# Nanobody replacements at the surface of a bacterial thioesterase-like protein

Target, a bacterial fluoroacetyl-CoA-specific thioesterase-like domain-containing protein: MSTTNRIAPGLEGRLERVVDDRLITMHVGGRGVFATPAMIGLMEGASHKSVEDLLPEGHTTVGYEVHVRHLAPAAPGSTIVVTSRLTDVKGNKLYFDVACHQGELLLGSGTHKRAIVPADF

Starting binder, a nanobody (VHH): QVQLVESGGGLVQPGGSLRLSCAASRSIADFLVVGWYRQAPGKERESVASHIRGSTASYADSVKGRFTISRDNAKNTVYLQMNSLKPEDTAVYYCTTLGARSGSDSWGQGTQVTVSS

Backbone model:
């Protein structure tokens, strides 16, 4: 009980990356662009990281919902910032707002849900 | 602190094949990206192949149709199948991963591939 008291709305996660060849899709031709599945994976990672050190011993989180729009492209070499904010906690369920920016430009945003489960599950 | 160990490099004749393996010290299922880079003498390191989880693989133009990246999550191993090898493929090949949670890169120490008659 006491360790889970520190998991409350307002917790934030952040990851900053340069978009390199590993994060690009070439579907659009040219130099390629920052891939939607890469953005989503980083949003999940930021959300996971934001709470992992506050979890009860022997526990982790697993993602079970992603509801995100990819709103603008980012070119290779761009610096992007992925953020998460814990907005609600209901039992073992964690609700996040997630976003990705290049400077002031919003590249994508949405919501993400994770559940606290035993690490060996 | 993921350890990556490449193997499967060596000397091969032009037109031959090699399969590189990259063994990871932790589960590769948690990696957002797995990939292979190479560096030939006197050249900059370049991407050869990469795979974003849940997507299709990407390849450098110089290796498309000849090289295939794959993952085996059960064996914690990333592979690079290299067919129709050319002298221009001679390089040290590096395995790389990007962790979804950390956003951090991991790199192996490399394995030498030499294509010559």
């Amino acid at each position: 009980m006491s360790t889970t008291n520190r998991i409350a709305p307002g917790l934030e996660g952040r990851l900053e990356r340069v978009v390199d060849d590993r994060l690009i899709t070439m579907h659009v031709g040219g130099r390629g662009v920052f891939a939607t599945p890469a953005m989503i994976g980083l949003m999940e990672g930021a959300s996971h990281k934001s709470v992992e050190d506050l979890l009860p011993e022997g526990h982790t989180t697993v993602g079970y919902e992603v509801h995100v729009r990819h709103l603008a492209p980012a070119a290779p070499g761009s610096t992007i910032v992925v953020t998460s904010r814990l907005t609600d906690v209901k039992g073992n369920k964690l609700y996040f707002d997630v976003a990705c920016h290049q400077g002031e430009l919003l590249l994508g945003s949405g919501t993400h849900k994770r559940a606290i489960v035993p690490a060996d599950f | 602190q993921v350890q990556l160990v490449e193997s499967g490099g060596g000397l091969v004749q032009p037109g031959g094949s090699l399969r590189l393996s990259c063994a990871a010290s932790r589960s590769i299922a948690d990696f957002l990206v797995v990939g292979w880079y190479r560096q030939a003498p006197g050249k900059e390191r370049e991407s050869v192949a990469s795979h974003i989880r849940g997507s299709t693989a990407s390849y450098a133009d110089s290796v498309k149709g000849r090289f295939t990246i794959s993952r085996d999550n059960a064996k914690n191993t990333v592979y690079l199948q290299m067919n129709s090898l050319k002298p221009e493929d001679t390089a040290v090949y590096y395995c790389t991963t990007l962790g979804a949670r950390s956003g951090s890169d991991s790199w192996g120490q490399g394995t030498q591939v030499t294509v010559s008659s």

The site combined a target loop from Asp20 to Met26, a strand carrying Leu15 and Arg17, and a helical face starting at Pro37. Numbering runs sequentially along each chain, with no antibody scheme.

At the start, binder Val33, Tyr37, Ser50 and Thr96 surrounded target Arg22, and binder Asp105 formed salt bridges with target Arg17 and Arg22. Binder Leu32, Ile52 and Arg101 lay along the helical face.

All structures and binding effects here were predicted from modelled interfaces, not measured. Each design was built on and compared with the best one so far, called the reference.

## Around target Arg17 and Arg22

Following V33Q in CDR1, binding to the target was predicted to be reduced. Gln33 rested against target Arg22, as valine had, and binder Arg53 gained a salt bridge with target Glu44. However, binder Leu98, Gly103 and Asp105 all lost their contacts with target Arg17. The longer side chain may have shifted the nanobody enough to pull CDR3 off that arginine. Val33 stayed.

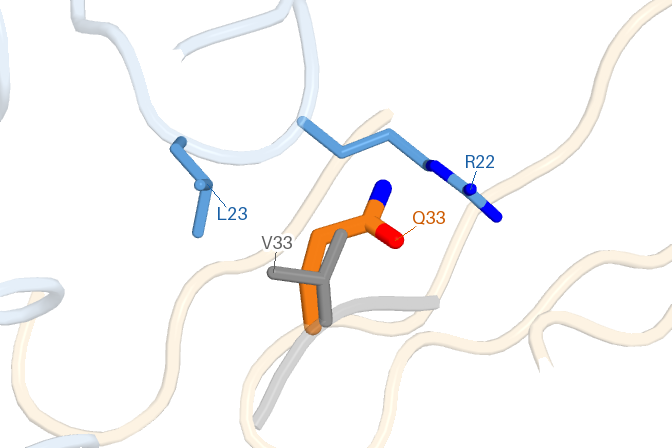
V33Q beside target Arg22 and Leu23, with the old side chain in gray, the new one in orange and target residues in blue. Each close-up shows one of several predicted models, with close polar atoms joined by dashes; the description keeps to bonds found in a majority of the models.

From what the model says, L98K in CDR3 likely diminished binding sharply. Leu98 had lain against target Arg17 and Leu23, whereas the lysine design could not be placed reliably. A positive charge beside an arginine, in space that had held a hydrophobic group, was a plausible cause. Leu98 was kept.

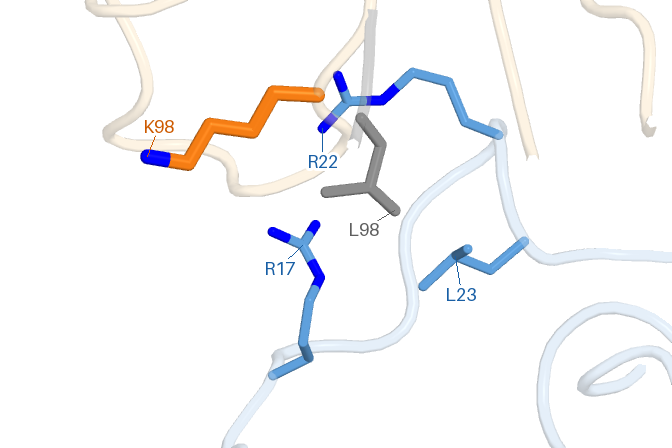
L98K laid onto the earlier pose, near target Arg17, Arg22 and Leu23.

## The CDR3 loop and the edge of CDR2

Following S58T, R101K and S102D, the binder was predicted to bind more strongly. Lys101 kept the arginine's salt bridge with target Glu52 and its packing on His48, while trading contact with target Gly45 for Lys49. Binder positions 58 and 102 only grazed target Ile24 and Leu15, respectively, both before and after. The clearest change was at 101, but this design could not separate the replacements. All three entered the reference.

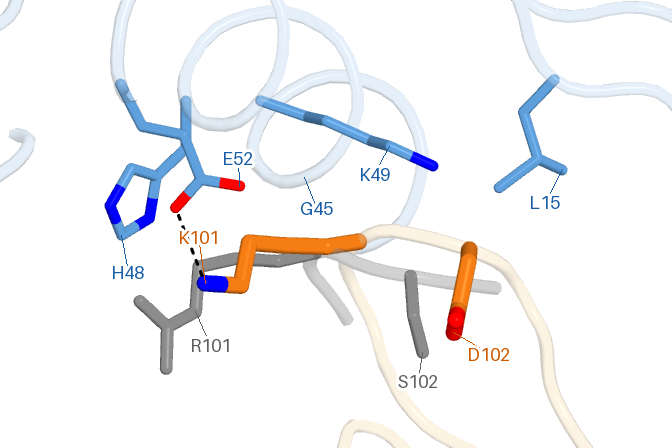
R101K and S102D with target Leu15, Gly45, His48, Lys49 and Glu52.

After S50Q, A100I and G103R, predicted binding was greatly reduced. Gln50 hydrogen-bonded to the backbone of target Asp21, which serine had only brushed. Ile100 pressed more closely on target Gly45 than alanine had and made a backbone hydrogen bond to Arg17. Arg103 lacked the glycine's bond to that arginine, and binder Leu98 and Asp105 lost their hold on it too. The new hydrogen bonds apparently could not pay for this rearrangement, and the reference stood.

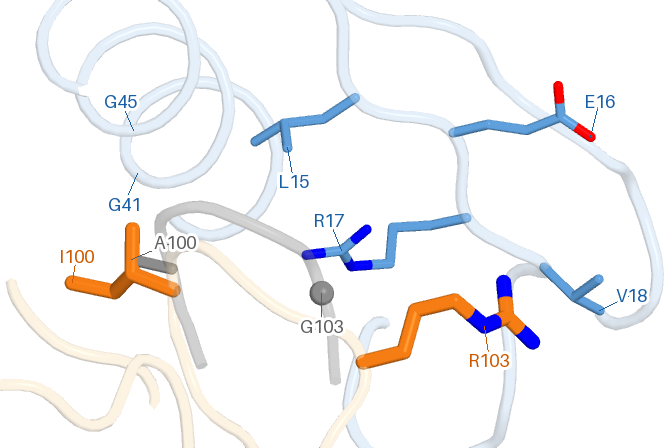
A100I and G103R near target Leu15, Arg17, Gly41 and Gly45.

According to the model, reverting T58S likely had no real effect on binding. Either side chain made only glancing contact with target Ile24, so the methyl group had little to do. This suggested that the earlier gain came from R101K, S102D or both. Thr58 remained in the reference.

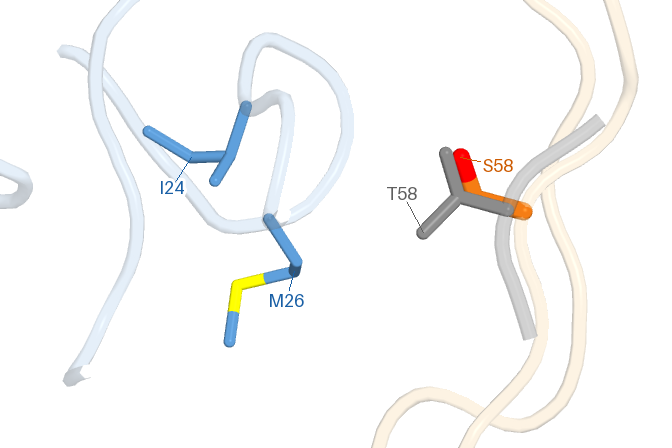
T58S near target Ile24 and Met26.

With D105Q, the binder was expected to bind far more weakly, and no dependable pose emerged. Asp105 had paired with target Arg17 and Arg22. Glutamine can form hydrogen bonds but has no charge to offer an arginine. Any relief of repulsion from nearby target Asp20 was probably minor beside the loss of those salt bridges, so Asp105 stayed.

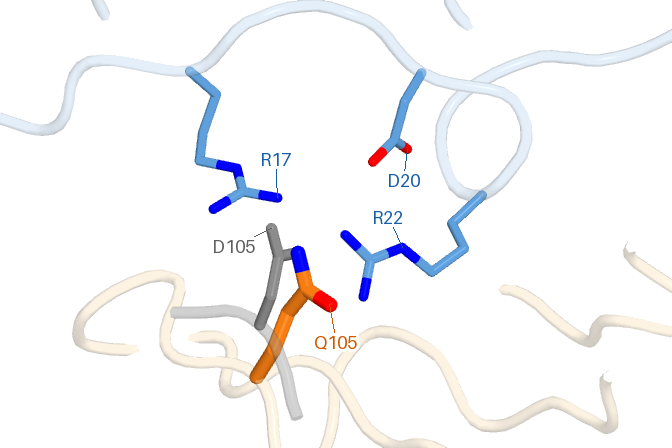
D105Q with target Arg17, Asp20 and Arg22.

## The helical face and the adjoining loop

Following V33T, A100G and G103L, computed binding was enhanced. Leu103 gave up the glycine's backbone hydrogen bond to target Arg17 and settled against Leu15, Leu42, Gly45 and Lys49. Target Gly45 has no side chain, which leaves room for a leucine to reach the helix and its hydrophobic neighbours. Thr33 packed on target Arg22 like the similarly shaped valine, and position 100 remained only lightly engaged.

Meanwhile, binder Lys101 left target Glu52 and hydrogen-bonded to Thr60 and the backbone of Thr61, despite the like charge of target Arg114 nearby. Binder Ser55 lost its packing on target Pro37. The new leucine packing was an attractive explanation for the gain, though it was not tested alone. This design became the reference.

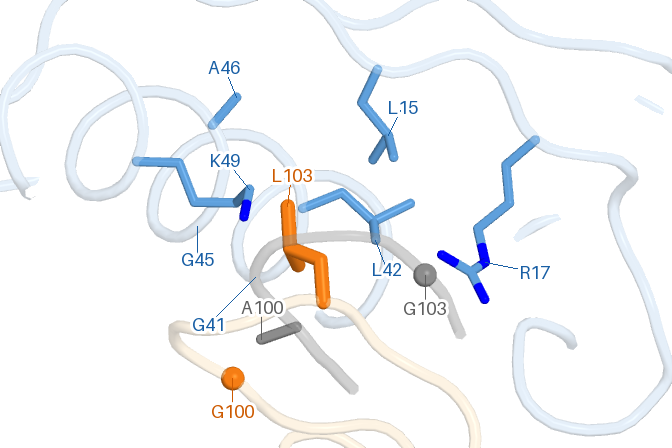
G103L and A100G with target Leu15, Arg17, Gly41, Leu42, Gly45 and Lys49.

From what the model says, T33Q, I52V and L98I together likely weakened binding severely. The design had no reliable pose, so only the old contacts offered clues. Thr33 had sat on target Arg22, Ile52 on Leu23, Pro37 and Ala38, and Leu98 on Arg17. Glutamine had already been unfavorable at 33, while shortening 52 and moving the branch point at 98 may have loosened the fit further. None was carried forward.

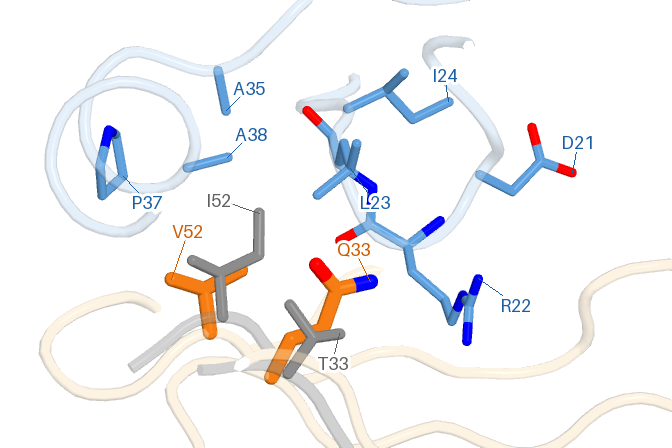
I52V and T33Q laid onto the earlier pose, near target Arg22, Leu23, Pro37 and Ala38.

Following T33E alone, the binder was predicted to bind much more weakly. Threonine had packed on target Arg22, so an acid might have seemed a natural partner, yet the model could not settle on a complex. That arginine was already paired with binder Asp105, and target Asp21 was close by. As with glutamine, a long polar side chain seemed a poor fit for this space. Thr33 was retained.

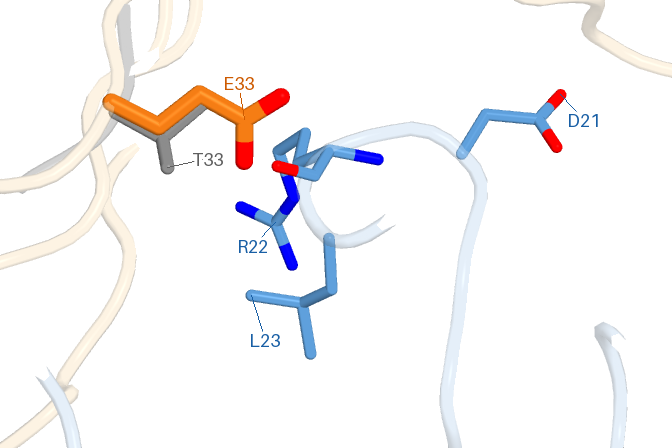
T33E laid onto the earlier pose, beside target Asp21, Arg22 and Leu23.

When T58S was made in this newer reference, predicted binding was essentially unaltered. Thr58 now packed on target Met26, and serine did the same, so the methyl group again appeared dispensable. The reference did not change.

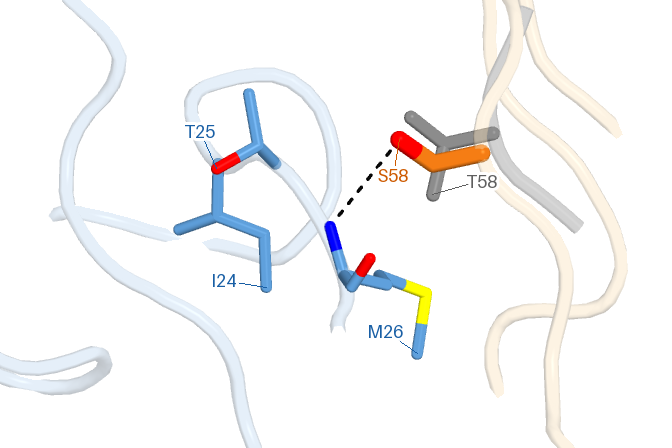
T58S beside target Ile24, Thr25 and Met26.

## Where CDR1 and CDR3 meet the helix

The model indicated that L32F, K101Y and D105Q likely diminished binding greatly, and it gave no trustworthy pose. Leu32 had fitted against target Gly41 and Leu42, and Lys101 had reached Thr60 and Thr61. Aromatic rings might have suited neither spot. However, D105Q had been very damaging alone in an earlier reference, so little could be concluded about the other two. All were discarded.

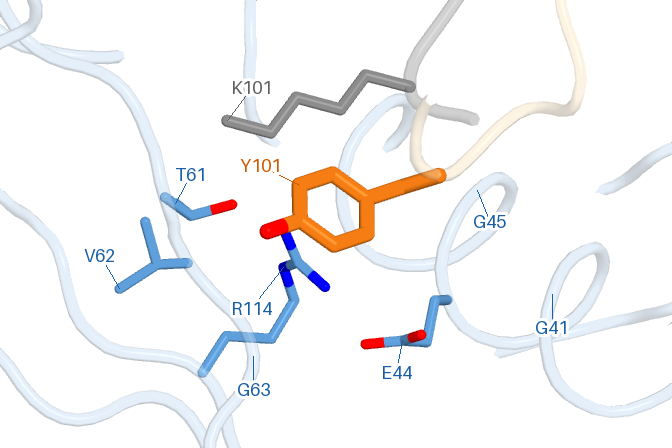
K101Y with target Glu44, Gly45, Thr61 and Arg114.

Following T33I, T58S and L98F, the binder was expected to bind far more weakly. Ile33 added target Leu23 to its Arg22 contact, and Phe98 added Leu42 to its Arg17 contact. Binder Ser55 regained target Pro37, but Ser58 slipped off Met26 and Lys101 lost its hydrogen bonds to target Thr60 and Thr61. Since T58S alone had been neutral, the added bulk at 33 or 98 probably disturbed the seating. The reference was kept.

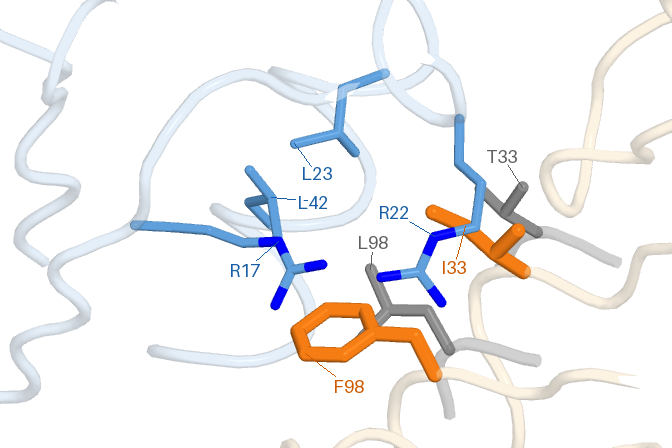
L98F and T33I against target Arg17, Arg22, Leu23 and Leu42.

Following the reversion G100A, binding was predicted to be enhanced. Alanine, like glycine, only skimmed target Gly41 and Gly45, so its contacts did not explain the gain. It may have helped by restricting the flexibility of CDR3. The result also suggested that the earlier triple replacement had gained despite A100G. Ala100 was carried into the reference.

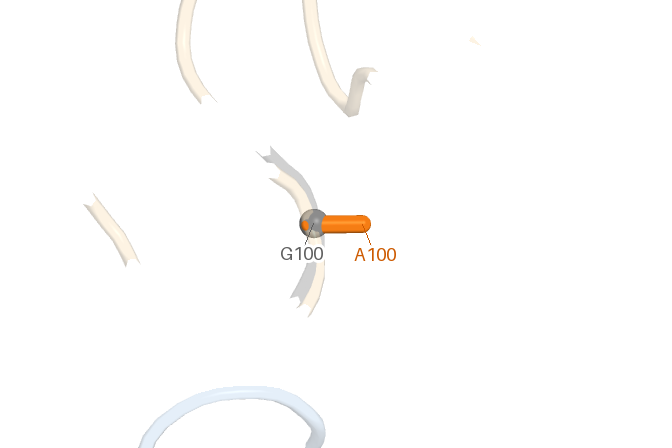
G100A, with no target residue close enough to be drawn.

## CDR2 along the Asp21–Met26 loop

By the model's account, S50Y, S55E and T58I likely reduced binding by a wide margin. Tyr50 kept the hydrogen bond that serine made in this reference to the backbone of target Asp21, added one to the Ile24 backbone, and packed on Asp21 and Arg22. Glu55 lay on target Pro37, like the serine before it, and bonded to His27. Ile58 moved from target Met26 to Thr25.

Binder Thr96 lost its packing on target Arg22, but the contacts otherwise looked richer and did not account for so large a drop. The reference stood.

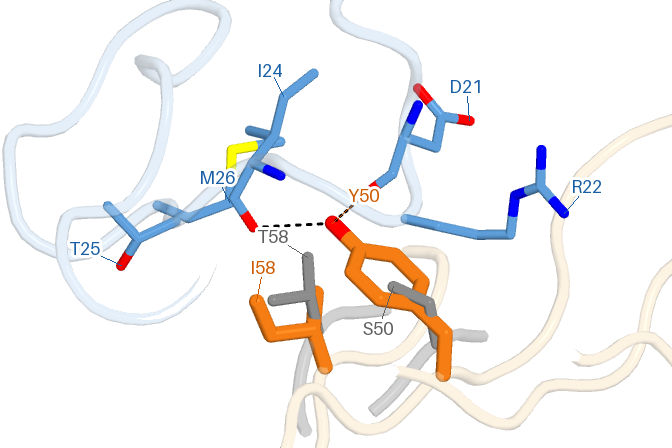
S50Y and T58I along target Asp21, Arg22, Ile24, Thr25 and Met26.

With T58H, L98F and K101R, the binder was predicted to bind much more weakly. His58 still lay on target Met26. Arg101 kept the hydrogen bond to target Thr60 but lost the lysine's contacts with His48 and the Thr61 backbone. Phe98 again extended from target Arg17 to Leu42, while binder Leu103 lost contact with that same leucine. The ring may have crowded it out, although no replacement could be blamed individually. None was kept.

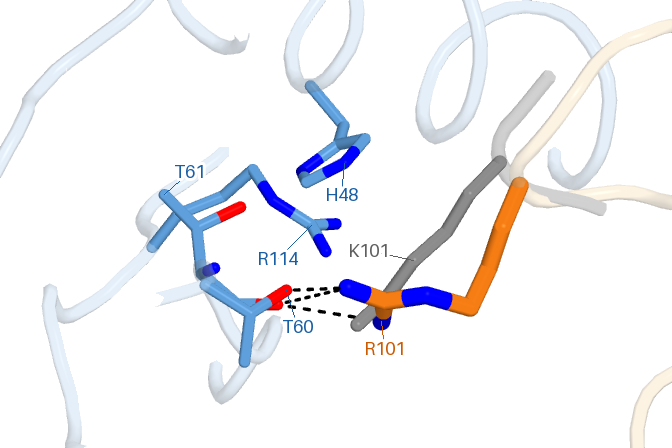
K101R with target His48, Thr60, Thr61 and Arg114.

## Between the Leu15–Arg17 strand and the helix

Following T97I, L98E and L103G, computed binding was greatly reduced, with no credible pose. Thr97 had only brushed target Arg22. Leu98 had packed on target Arg17, and Leu103 had covered the patch around Leu15 and Leu42. Removing both leucines probably cost CDR3 much of its hydrophobic footing, and placing an acid near Arg17 did not rescue it. The reference was unchanged.

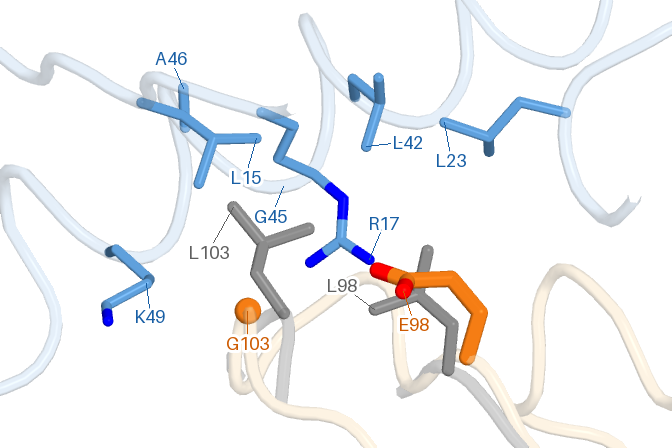
L103G and L98E laid onto the earlier pose, near target Leu15, Arg17, Leu42, Gly45 and Lys49.

From what the model says, L32F, L98Y and A100G likely diminished binding sharply. The binder could not be positioned with confidence. Leu32 had rested on target Gly41 and Leu42, and Leu98 on Arg17, so rings at both positions may have overfilled the space. Glycine at 100 was already the poorer choice, though it had previously allowed a pose. These replacements were dropped.

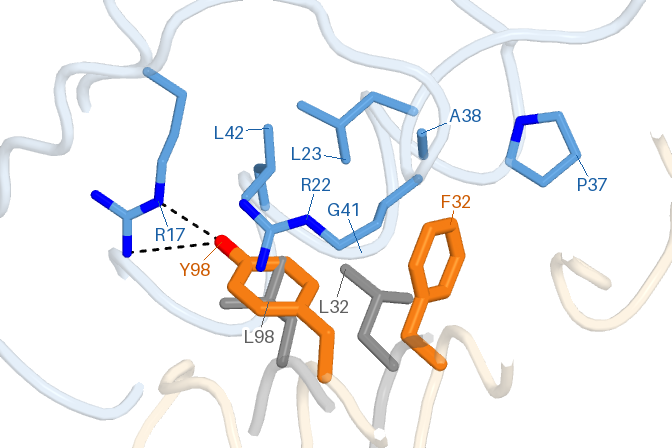
L32F and L98Y near target Arg17, Arg22, Gly41 and Leu42.

Following A100N, the binder was expected to bind far more weakly. Where alanine had made only light contact, asparagine hydrogen-bonded to the backbone of target Gly41 and packed on Gly45. Its neighbours shifted: binder Leu32 traded target Gly41 for Ala38, and binder Thr33 and Leu98 gained contacts with target Arg22 while Tyr37 and Thr96 lost their packing on it. The larger side chain seemed to earn its hydrogen bond by disturbing the wider fit. Ala100 stayed.

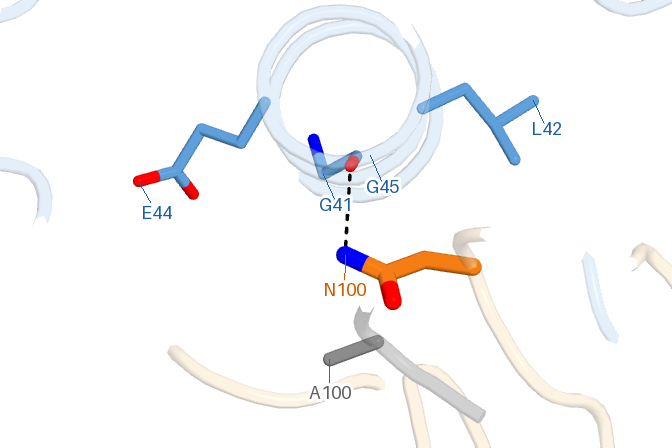
A100N against target Gly41, Leu42, Glu44 and Gly45.

After T33D, S50T and L103F, predicted binding was greatly reduced, and the pose was uncertain. The replaced residues had packed on target Arg22, bonded to the Asp21 backbone and filled the Leu15–Leu42 patch, respectively. Aspartate may have shared glutamate's charge problem at 33, or phenylalanine may have been too large at 103, but these could not be separated. The reference was retained.

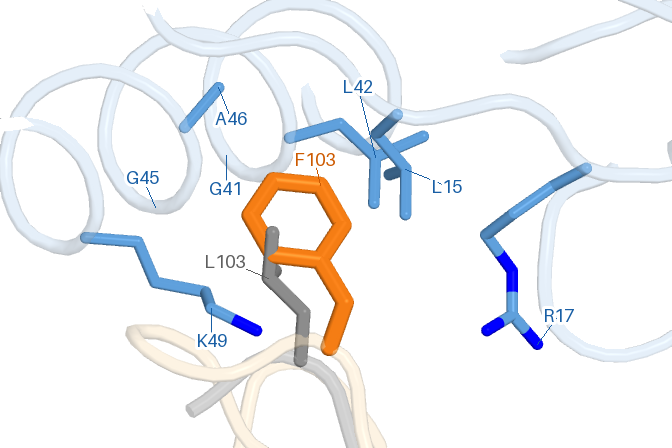
L103F laid onto the earlier pose, with target Leu15, Leu42, Gly45 and Lys49.

## What this target wants from a binder

The best design overall was the one produced by G100A: QVQLVESGGGLVQPGGSLRLSCAASRSIADFLTVGWYRQAPGKERESVASHIRGSTATYADSVKGRFTISRDNAKNTVYLQMNSLKPEDTAVYYCTTLGAKDLSDSWGQGTQVTVSS

It differed from the start by V33T, S58T, R101K, S102D and G103L. Its predicted binding was far better, and its interface was modelled with confidence.

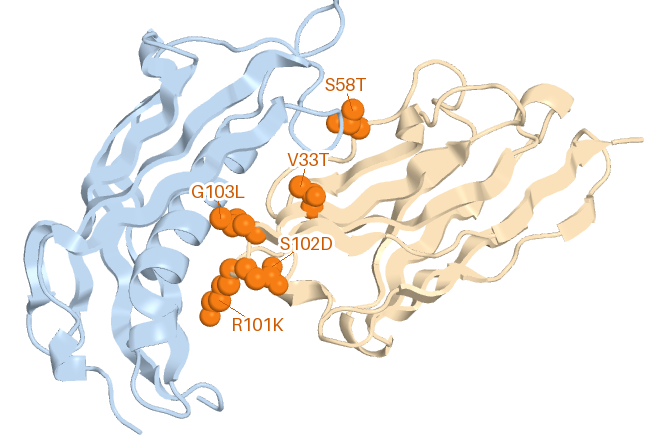
The whole final complex, with the target in pale blue, the binder in pale orange and side chains that differ from the start as orange spheres.

The predictions favored a negative charge at binder 105 to pair with target Arg17 and Arg22, leucine at 98 against Arg17, and a compact threonine or valine at 33 beside Arg22. Single replacements supported these choices. Binder Tyr37 and Thr96 completed the setting around target Arg22, and Ser50 bonded to the Asp21 backbone.

Along the helical face, the predictions favored aliphatic side chains: binder Leu32 on target Gly41 and Leu42, Ile52 around Pro37, and Leu103 between Leu15 and Leu42. Binder Lys101 reached target Thr60 and Thr61. The evidence for these came from combined replacements and was less direct. Alanine beat both glycine and asparagine at binder 100, while serine and threonine served about equally at 58.

The predictions argued against neutralizing Asp105, putting a charge at 98, or placing long polar side chains at 33. Every design that added an aromatic ring also fared much worse, though always alongside other replacements. Extra contacts repeatedly came with weaker predicted binding, so the model favored modestly sized side chains that left the grip on target Arg17 and Arg22 intact.